# Reshaping a nanobody against a Paenibacillus helix-turn-helix protein

A phenylalanine projects from a helix of the target, a helix-turn-helix domain-containing protein from Paenibacillus, with basic side chains nearby and a glutamate-bearing loop to one side. The structures and binding effects described here may be plausible, but all are computed and none is measured.

Target sequence: MPKRQKILLVEDLPDVCSPQICADFLGVSRNRIYELCQLSPEVNGIPSYTIGGSRKIDKSDLLLWKEAQRRFALQKFELAR

Starting nanobody: EVKLVESGGGLVQPGGSLRLSCAASGSKFPPYVMGWYRQTPGKQRDLVADIRLGGSTNYGDSVKGRFTISRDNTKNTVYLQMNSLKPEDTAVYYCYGWIPYTDVYWGQGTQVTVSS

Here is the predicted structure of the unmutated complex.
Amino acid sequence: MPKRQKILLVEDLPDVCSPQICADFLGVSRNRIYELCQLSPEVNGIPSYTIGGSRKIDKSDLLLWKEAQRRFALQKFELAR
Amino acid sequence: EVKLVESGGGLVQPGGSLRLSCAASGSKFPPYVMGWYRQTPGKQRDLVADIRLGGSTNYGDSVKGRFTISRDNTKNTVYLQMNSLKPEDTAVYYCYGWIPYTDVYWGQGTQVTVSS
Repeated sequence: MPKRQKILLVEDLPDVCSPQICADFLGVSRNRIYELCQLSPEVNGIPSYTIGGSRKIDKSDLLLWKEAQRRFALQKFELAR
Repeated sequence: EVKLVESGGGLVQPGGSLRLSCAASGSKFPPYVMGWYRQTPGKQRDLVADIRLGGSTNYGDSVKGRFTISRDNTKNTVYLQMNSLKPEDTAVYYCYGWIPYTDVYWGQGTQVTVSS
């Protein structure tokens, strides 16, 4: 029985993602994606919108959010000035 | 421009206590994360503790049970209560803050020295 294919590479992401696609790509639960979509950007939310009752996340917003997490995590290893 | 100002450092004997404060100014919103790292010369910064706007906390393993972090979002200030201090806690303590989609903000540091 074939299983749903996970998108793991940036180049394979559609320009407009579903919450499940974002969850697979980031390696988190779908519920976590919905929680992040309910938060505003200043409290670390992911920008999103709805079309016909379906939640959509633009690839560009997903990638910006991911990069912000990466930069935050890495800046903690800077040497003291 | 977010600015972070630490206070409360100093010299204390082993077993003693200190309370650090760090106030953030220049931000339209409270920083999502505030906390402290500490550093001894020649080493990377080590996490001491941080706290999120919602109140969830992280502690470094070496300070769990001895240090308590808290924040007052009305004053944009984070506090670190340091109890049962040991010589190994001697370091420069740097306040930091993070607003998503920005770089991390660091204070100038405050020296804590635990020595007889």

Numbering runs sequentially along each chain, without an antibody scheme. The binder's three variable loops are CDR1, CDR2 and CDR3. Each trial makes substitutions in the parent sequence, meaning the best design so far, and is compared with it.

## Trial 1: Phe29→Arg, Arg52→Glu, Val104→Ile

What follows from changing charges in CDR1 and CDR2 while enlarging a CDR3 valine?

Predicted affinity rises. Arg29 keeps the contact Phe29 makes with target Glu42 and adds a salt bridge, while Glu52 gives up a marginal contact with target Phe72. Ile104 still lies against target Phe72 and Gln75 and now reaches Lys76, which also gains a salt bridge from binder Asp50 and a hydrogen bond to its backbone from binder Tyr37. No substitution can be credited alone, and all three are carried forward.

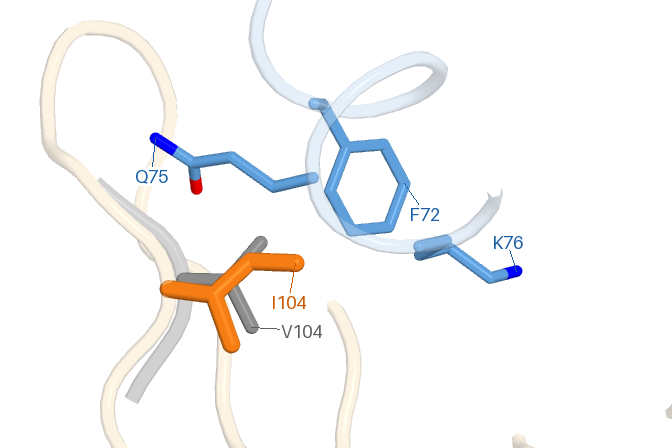
Val104→Ile, with the old side chain gray, the new one orange, and target Phe72, Gln75 and Lys76 blue. Throughout, dashed lines are the polar contacts of just the one model drawn; some don't hold up in repeat predictions, and the text doesn't count them.

## Trial 2: Tyr96→Thr

Can a smaller hydroxyl-bearing residue replace this CDR3 tyrosine?

Predicted binding is reduced, so Tyr96 stays. Tyrosine rests against target Phe72 and hydrogen-bonds to Lys76, whereas threonine makes no lasting contact, probably because it is too short. Binder Tyr37 also loses its hydrogen bond.

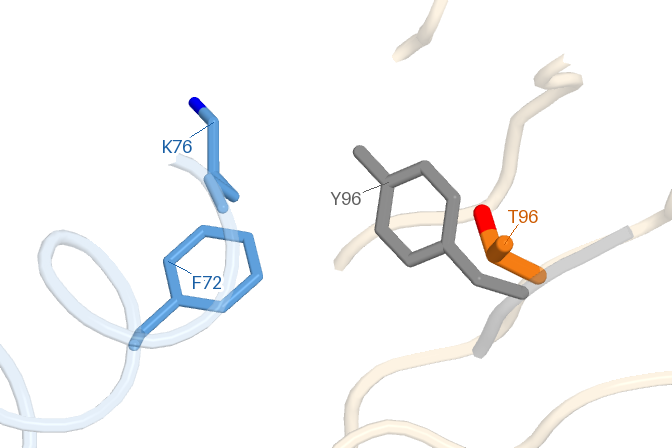
Tyr96→Thr beside target Phe72 and Lys76.

## Trial 3: Leu53→Trp, Tyr96→Gln, Asp103→Tyr

How does the binder fare with two rings added and another removed?

Predicted affinity decreases, and the parent sequence stands. In CDR2, Trp53 meets target Val43 more fully than leucine does. In CDR3, however, Gln96 only grazes target Phe72, and Tyr103 forfeits aspartate's salt bridge to target Arg71 and hydrogen bond to Gln75. The binder's Arg29 salt bridge and Tyr37 hydrogen bond also disappear.

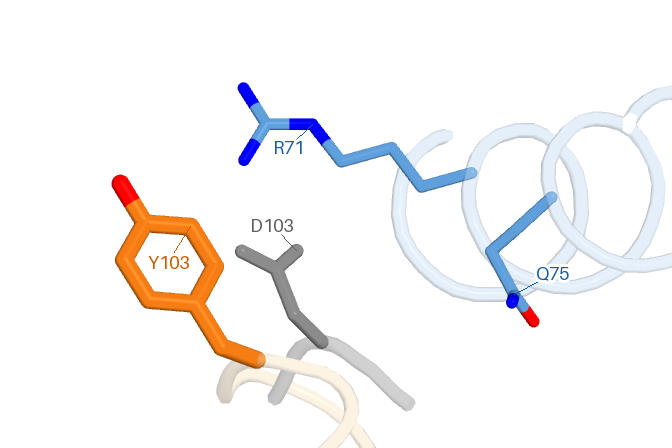
Asp103→Tyr with target Arg71 and Gln75.

## Trial 4: Tyr32→Phe, Leu53→Thr, Tyr96→Trp

What happens when CDR1 sheds a hydroxyl, CDR2 gains one and a CDR3 ring grows?

Predicted binding is improved, and all three substitutions enter the parent sequence. Phe32 keeps tyrosine's contacts with target Val43 and Asn44, and residue 53 remains peripheral. Trp96 trades the hydrogen bond to target Lys76 for packing across Phe72, Lys76 and Leu79.

In the binder's framework, Leu47 now meets target Lys76 and Ala80, and Arg45 bonds to the backbone of target Glu78. Binder Arg29 loses its salt bridge, and Tyr37 its contacts with target Lys76. The broader ring may explain the gain, but it is not tested alone.

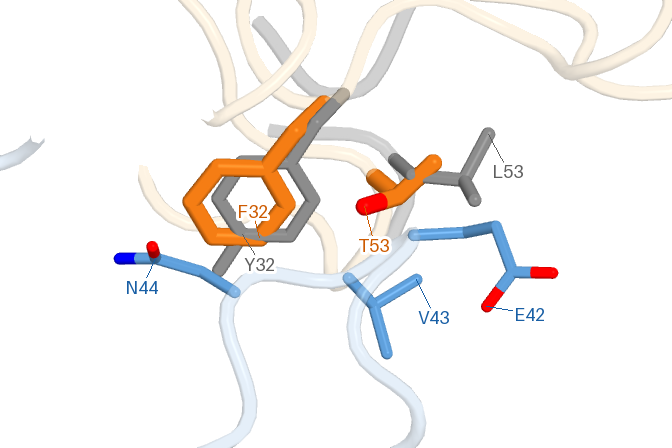
Tyr32→Phe and Leu53→Thr near target Glu42, Val43 and Asn44.

## Trial 5: Arg29→Lys, Tyr101→Thr, Asp103→Glu

What do two charge-preserving swaps and a smaller CDR3 residue do together?

Predicted affinity falls sharply, and the set is dropped. The variant cannot be placed reliably on the target, so its contacts are unknown. In the parent sequence, Tyr101 covers target Leu64, Trp65 and Ala68. Threonine may be too small for that hydrophobic patch, though the other swaps could also matter.

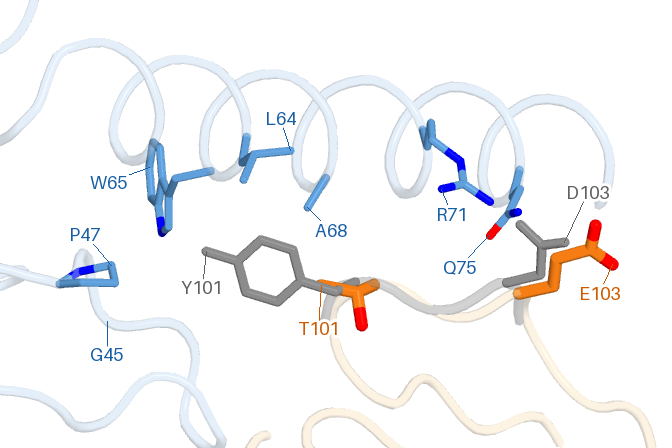
Tyr101→Thr and Asp103→Glu with target residues including Leu64, Trp65, Ala68, Arg71 and Gln75.

## Trial 6: Trp96→Val

Does a compact hydrophobic residue serve as well as a broad one here?

Predicted binding is greatly reduced, so Trp96 remains. No dependable bound arrangement emerges. Valine presumably cannot span target Phe72, Lys76 and Leu79 as tryptophan does. Together with the threonine and glutamine variants, this suggests that the position needs a large aromatic face.

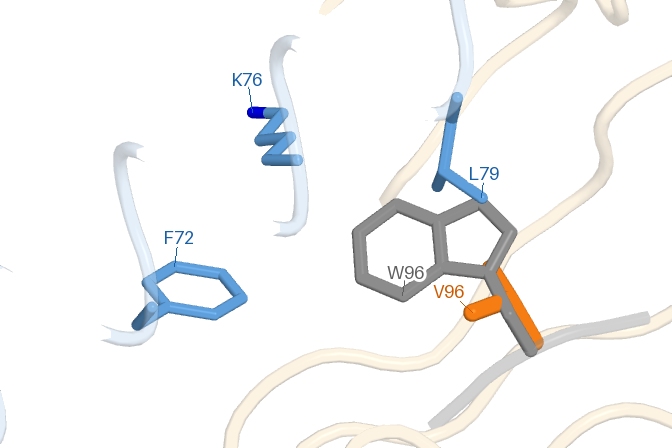
Trp96→Val laid onto the earlier design's pose, with target Phe72, Lys76 and Leu79.

## Trial 7: Val33→Gly

What is the effect of removing a small CDR1 side chain?

Predicted affinity decreases steeply, and valine is kept. Val33 touches target Phe72, while glycine has no stable contact. Binder Arg45 also loses its bond to target Glu78, and binder Leu47 its contact with target Lys76. Valine may help enclose the target's ring, or glycine may loosen the loop.

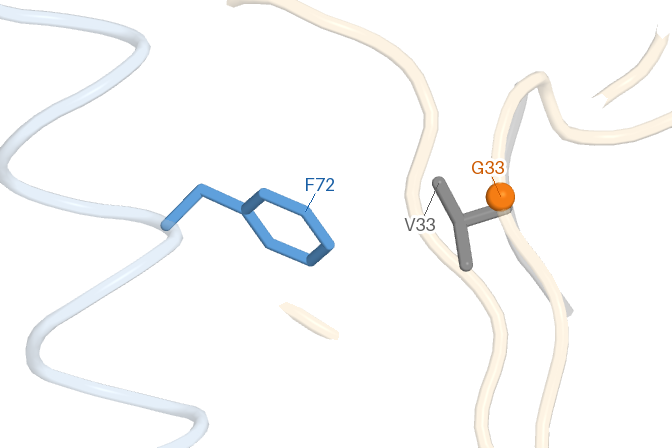
Val33→Gly next to target Phe72.

## Trial 8: Trp98→Phe, Pro100→Val, Asp103→Glu

How does CDR3 respond to three swaps that roughly preserve polarity?

There is a large fall in predicted affinity, and none is adopted. In the parent sequence, Trp98 lies against both target Asn44 and Phe72, linking loop and helix, and Pro100 meets target Glu42 and Asn44. The variant yields no trustworthy complex, which hints that shape matters at one or more of these positions.

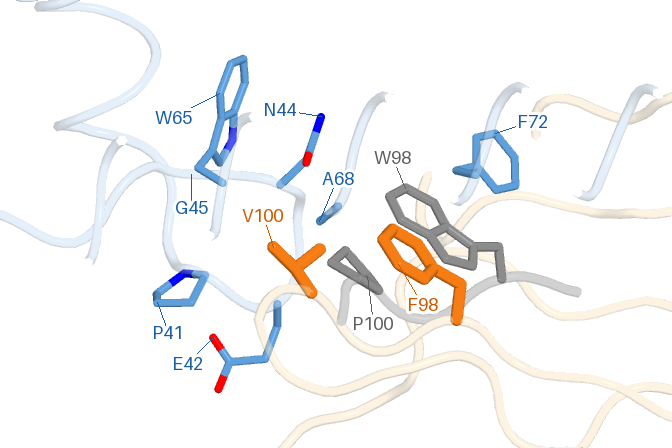
Trp98→Phe and Pro100→Val with target residues including Glu42, Asn44, Ala68 and Phe72.

## Trial 9: Arg29→Tyr, Pro100→Gly, Asp103→Leu

What if two charges are removed and a proline becomes glycine?

Predicted binding is much reduced, leaving the parent sequence in place. The variant's position on the target is uncertain. Leucine cannot reproduce the salt bridge from Asp103 to target Arg71, and both binder residues touching target Glu42 change, so the cause cannot be narrowed down.

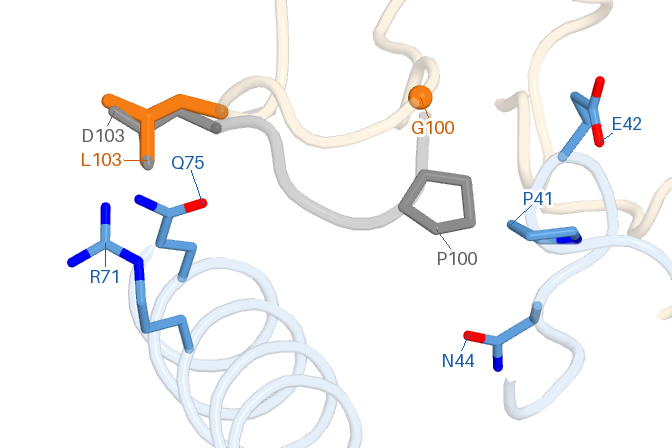
Asp103→Leu and Pro100→Gly laid onto the earlier design's pose, with target Pro41, Glu42, Asn44, Arg71 and Gln75.

## Trial 10: Phe32→Tyr, Asp50→Ile, Tyr101→Lys

How does restoring the CDR1 tyrosine combine with substitutions in the other two loops?

Predicted affinity falls a long way, and the set is discarded. No convincing complex is modelled. Ile50 lacks the charge that pairs Asp50 with target Lys76, and Lys101 would bring a charge to the hydrophobic patch around target Trp65. Either could be costly.

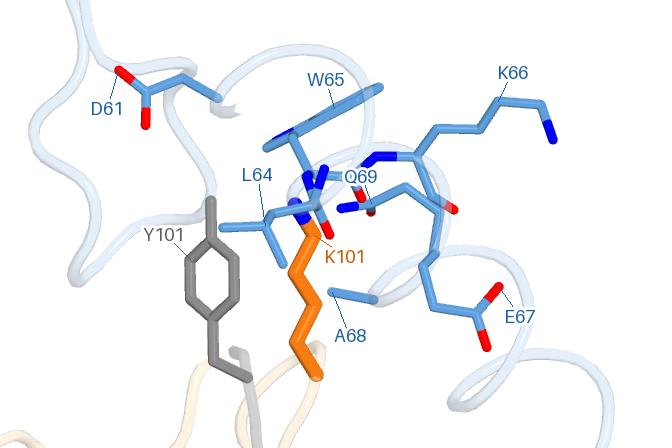
Tyr101→Lys laid onto the earlier design's pose, with target residues including Leu64, Trp65 and Ala68.

## Trial 11: Pro100→Tyr

Can an aromatic residue take the place of the CDR3 proline?

Predicted affinity decreases greatly, so Pro100 stays. Proline sits against target Glu42 and Asn44, while the tyrosine variant has no reliable placement. Proline's compact ring and constrained backbone may shape the loop, a reading consistent with the valine and glycine combinations.

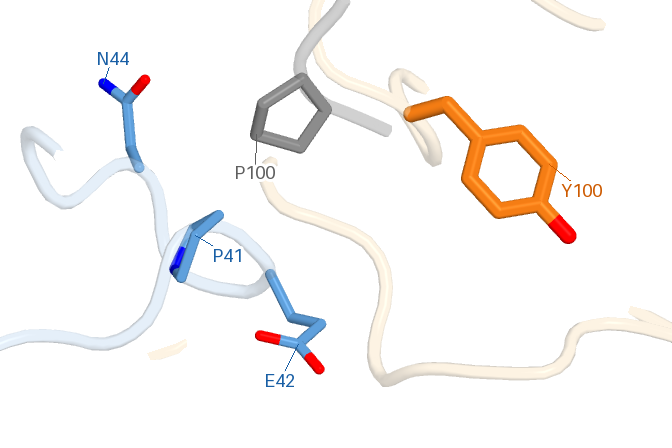
Pro100→Tyr laid onto the earlier design's pose, with target Pro41, Glu42 and Asn44.

## Trial 12: Arg29→Leu, Asp50→Asn, Pro100→Gly

What comes of neutral replacements in CDR1 and CDR2 alongside a CDR3 glycine?

Predicted binding is severely reduced, and nothing is carried forward. The new contacts cannot be read with confidence. Losing Pro100 may be enough, but asparagine also cannot form the salt bridge that Asp50 makes with target Lys76.

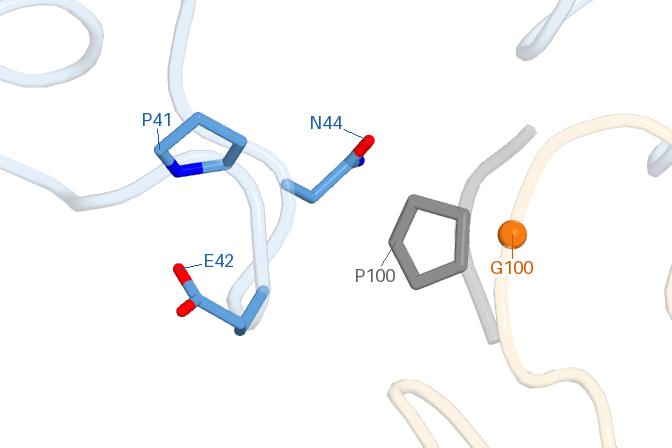
Pro100→Gly laid onto the earlier design's pose, beside target Pro41, Glu42 and Asn44.

## Trial 13: Ile104→Asn

How does a polar residue of similar size do at this CDR3 position?

Predicted affinity falls steeply, and isoleucine is retained. Ile104 lies against target Phe72, Gln75 and Lys76, with a backbone hydrogen bond to Gln75. The variant finds no well-defined binding mode, perhaps because an amide is poorly suited to burial against a ring and the carbon stems of long side chains.

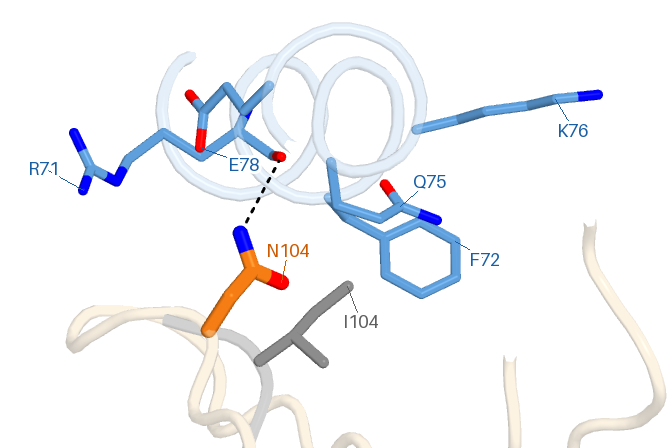
Ile104→Asn with target Arg71, Phe72, Gln75, Lys76 and Glu78.

## Trial 14: Asn58→Glu

What does another negative charge in CDR2 do?

Predicted affinity increases, and Glu58 joins the parent sequence. Asparagine only brushes target Lys76, whereas the longer, charged glutamate forms a salt bridge with it. The lysine already pairs with binder Asp50, and this second acidic partner is the likely source of the gain.

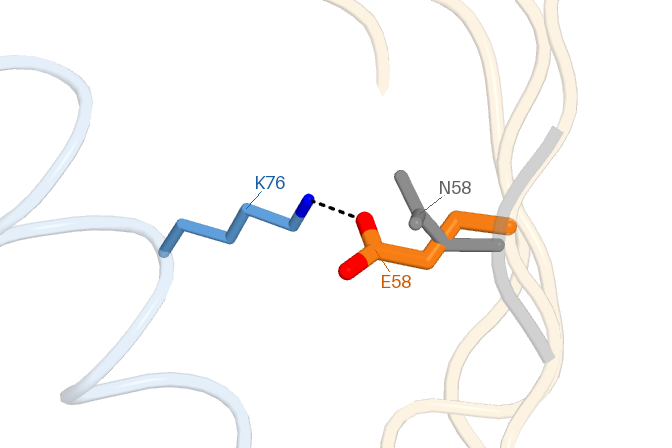
Asn58→Glu beside target Lys76.

## Trial 15: Arg29→Tyr, Phe32→Leu, Tyr101→Ala

What results when CDR1 gains one ring and loses another, while a CDR3 tyrosine becomes alanine?

Predicted binding is strongly reduced, so the parent sequence stands. The complex is too uncertain to give contacts. Alanine would leave much of the target's Leu64, Trp65 and Ala68 patch uncovered, but altered CDR1 packing against target Glu42, Val43 and Asn44 could contribute.

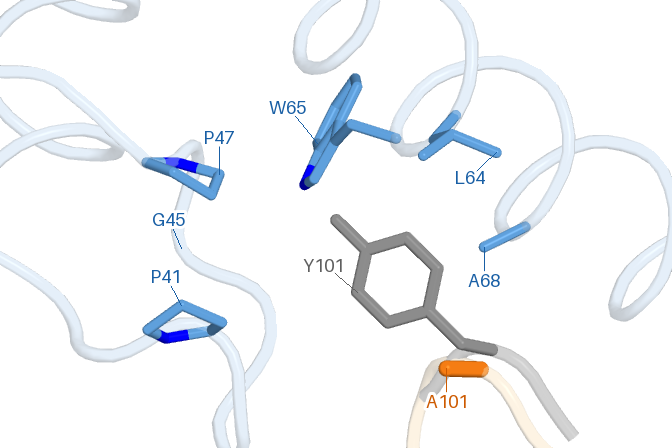
Tyr101→Ala with target residues including Leu64, Trp65 and Ala68.

## Trial 16: Arg29→Ile, Glu58→Tyr, Asp103→Leu

Can more hydrophobic residues replace one charge in each loop?

Predicted affinity decreases sharply, and the set is dropped. Ile29 keeps contact with target Glu42 and adds Val43. Tyr58, however, loses the salt bridge to target Lys76, and Leu103 only skims target Arg71 and Gln75. Binder Arg45 and Leu47 lose contacts too. The missing charge pairs probably outweigh the added packing.

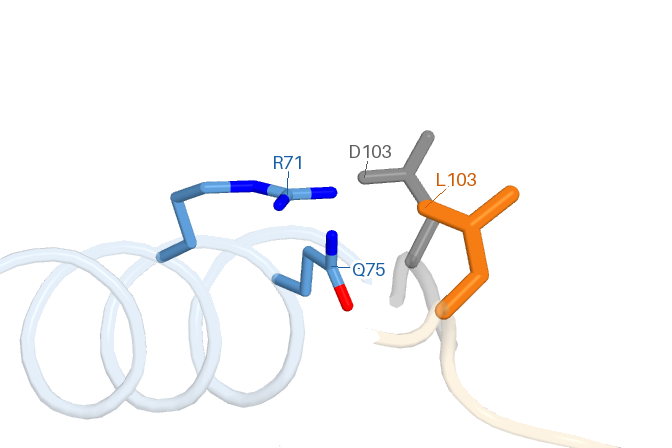
Asp103→Leu near target Arg71 and Gln75.

## Trial 17: Phe32→Trp

How does a larger ring fare in CDR1?

Predicted affinity falls, so Phe32 is kept. Both rings lie against target Val43 and Asn44, and the contacts do not explain the difference.

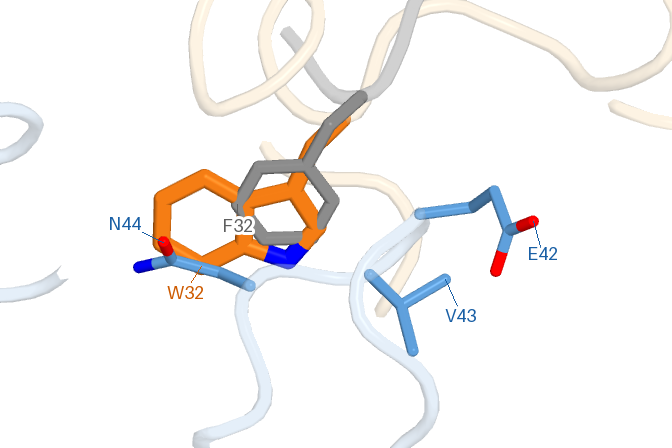
Phe32→Trp with target Glu42, Val43 and Asn44.

## Trial 18: Asp50→Asn, Tyr101→Phe, Ile104→Met

What is the combined effect of three conservative substitutions?

Predicted binding is greatly reduced, and none is kept. Phe101 and Met104 preserve their predecessors' contacts, but Asn50 loses the salt bridge and scarcely reaches target Lys76. Binder Arg45 also parts from target Ala80 and Arg81. The lost charge pair is a plausible cause, although it is not isolated.

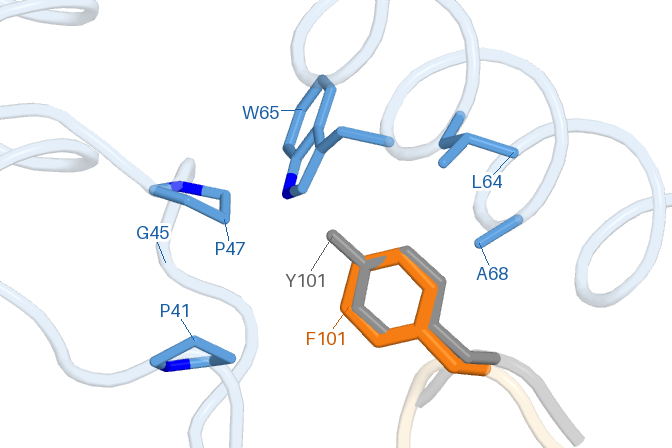
Tyr101→Phe with target residues including Leu64, Trp65 and Ala68.

## The resulting design

The best design comes from trial 14, and its predicted affinity is far higher than that of the start. It carries Phe29→Arg, Tyr32→Phe, Arg52→Glu, Leu53→Thr, Asn58→Glu, Tyr96→Trp and Val104→Ile. Its interface is modelled with moderate confidence.

Final sequence: EVKLVESGGGLVQPGGSLRLSCAASGSKRPPFVMGWYRQTPGKQRDLVADIETGGSTEYGDSVKGRFTISRDNTKNTVYLQMNSLKPEDTAVYYCWGWIPYTDIYWGQGTQVTVSS

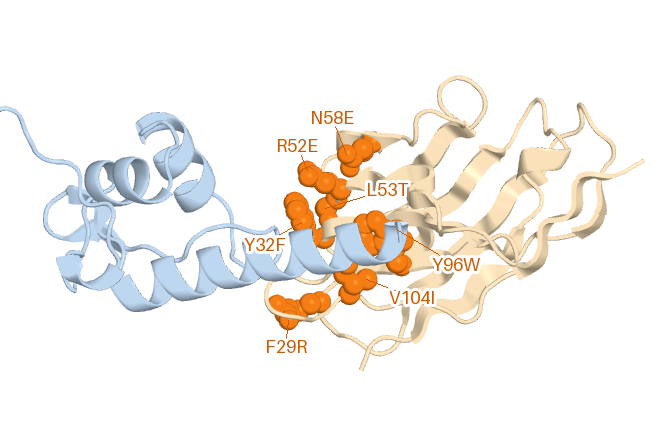
The whole final complex, with the target pale blue, the binder pale orange and side chains that differ from the start as orange spheres.

## What this target wants from a binder

The predictions favor a hydrophobic enclosure around target Phe72, built from binder Val33, Trp96, Trp98 and Ile104. Single substitutions support a large aromatic at 96, nonpolar side chains at 33 and 104, and proline at 100 against the target's loop. Beside that loop, phenylalanine at binder position 32 is preferred to tryptophan.

They also favor acids facing the target's basic residues: binder Asp50 and Glu58 at target Lys76, and binder Asp103 at target Arg71. Only Glu58 is tested alone. The case for the other two, and for a ring at binder position 101 over target Leu64, Trp65 and Ala68, rests on combined substitutions. Framework Tyr37, Arg45 and Leu47 extend the modelled interface around target Leu79 but are never varied.

The predictions weigh against shrinking the side chains around target Phe72 or making them polar, replacing the CDR3 proline, and neutralizing the binder's salt-bridging acids.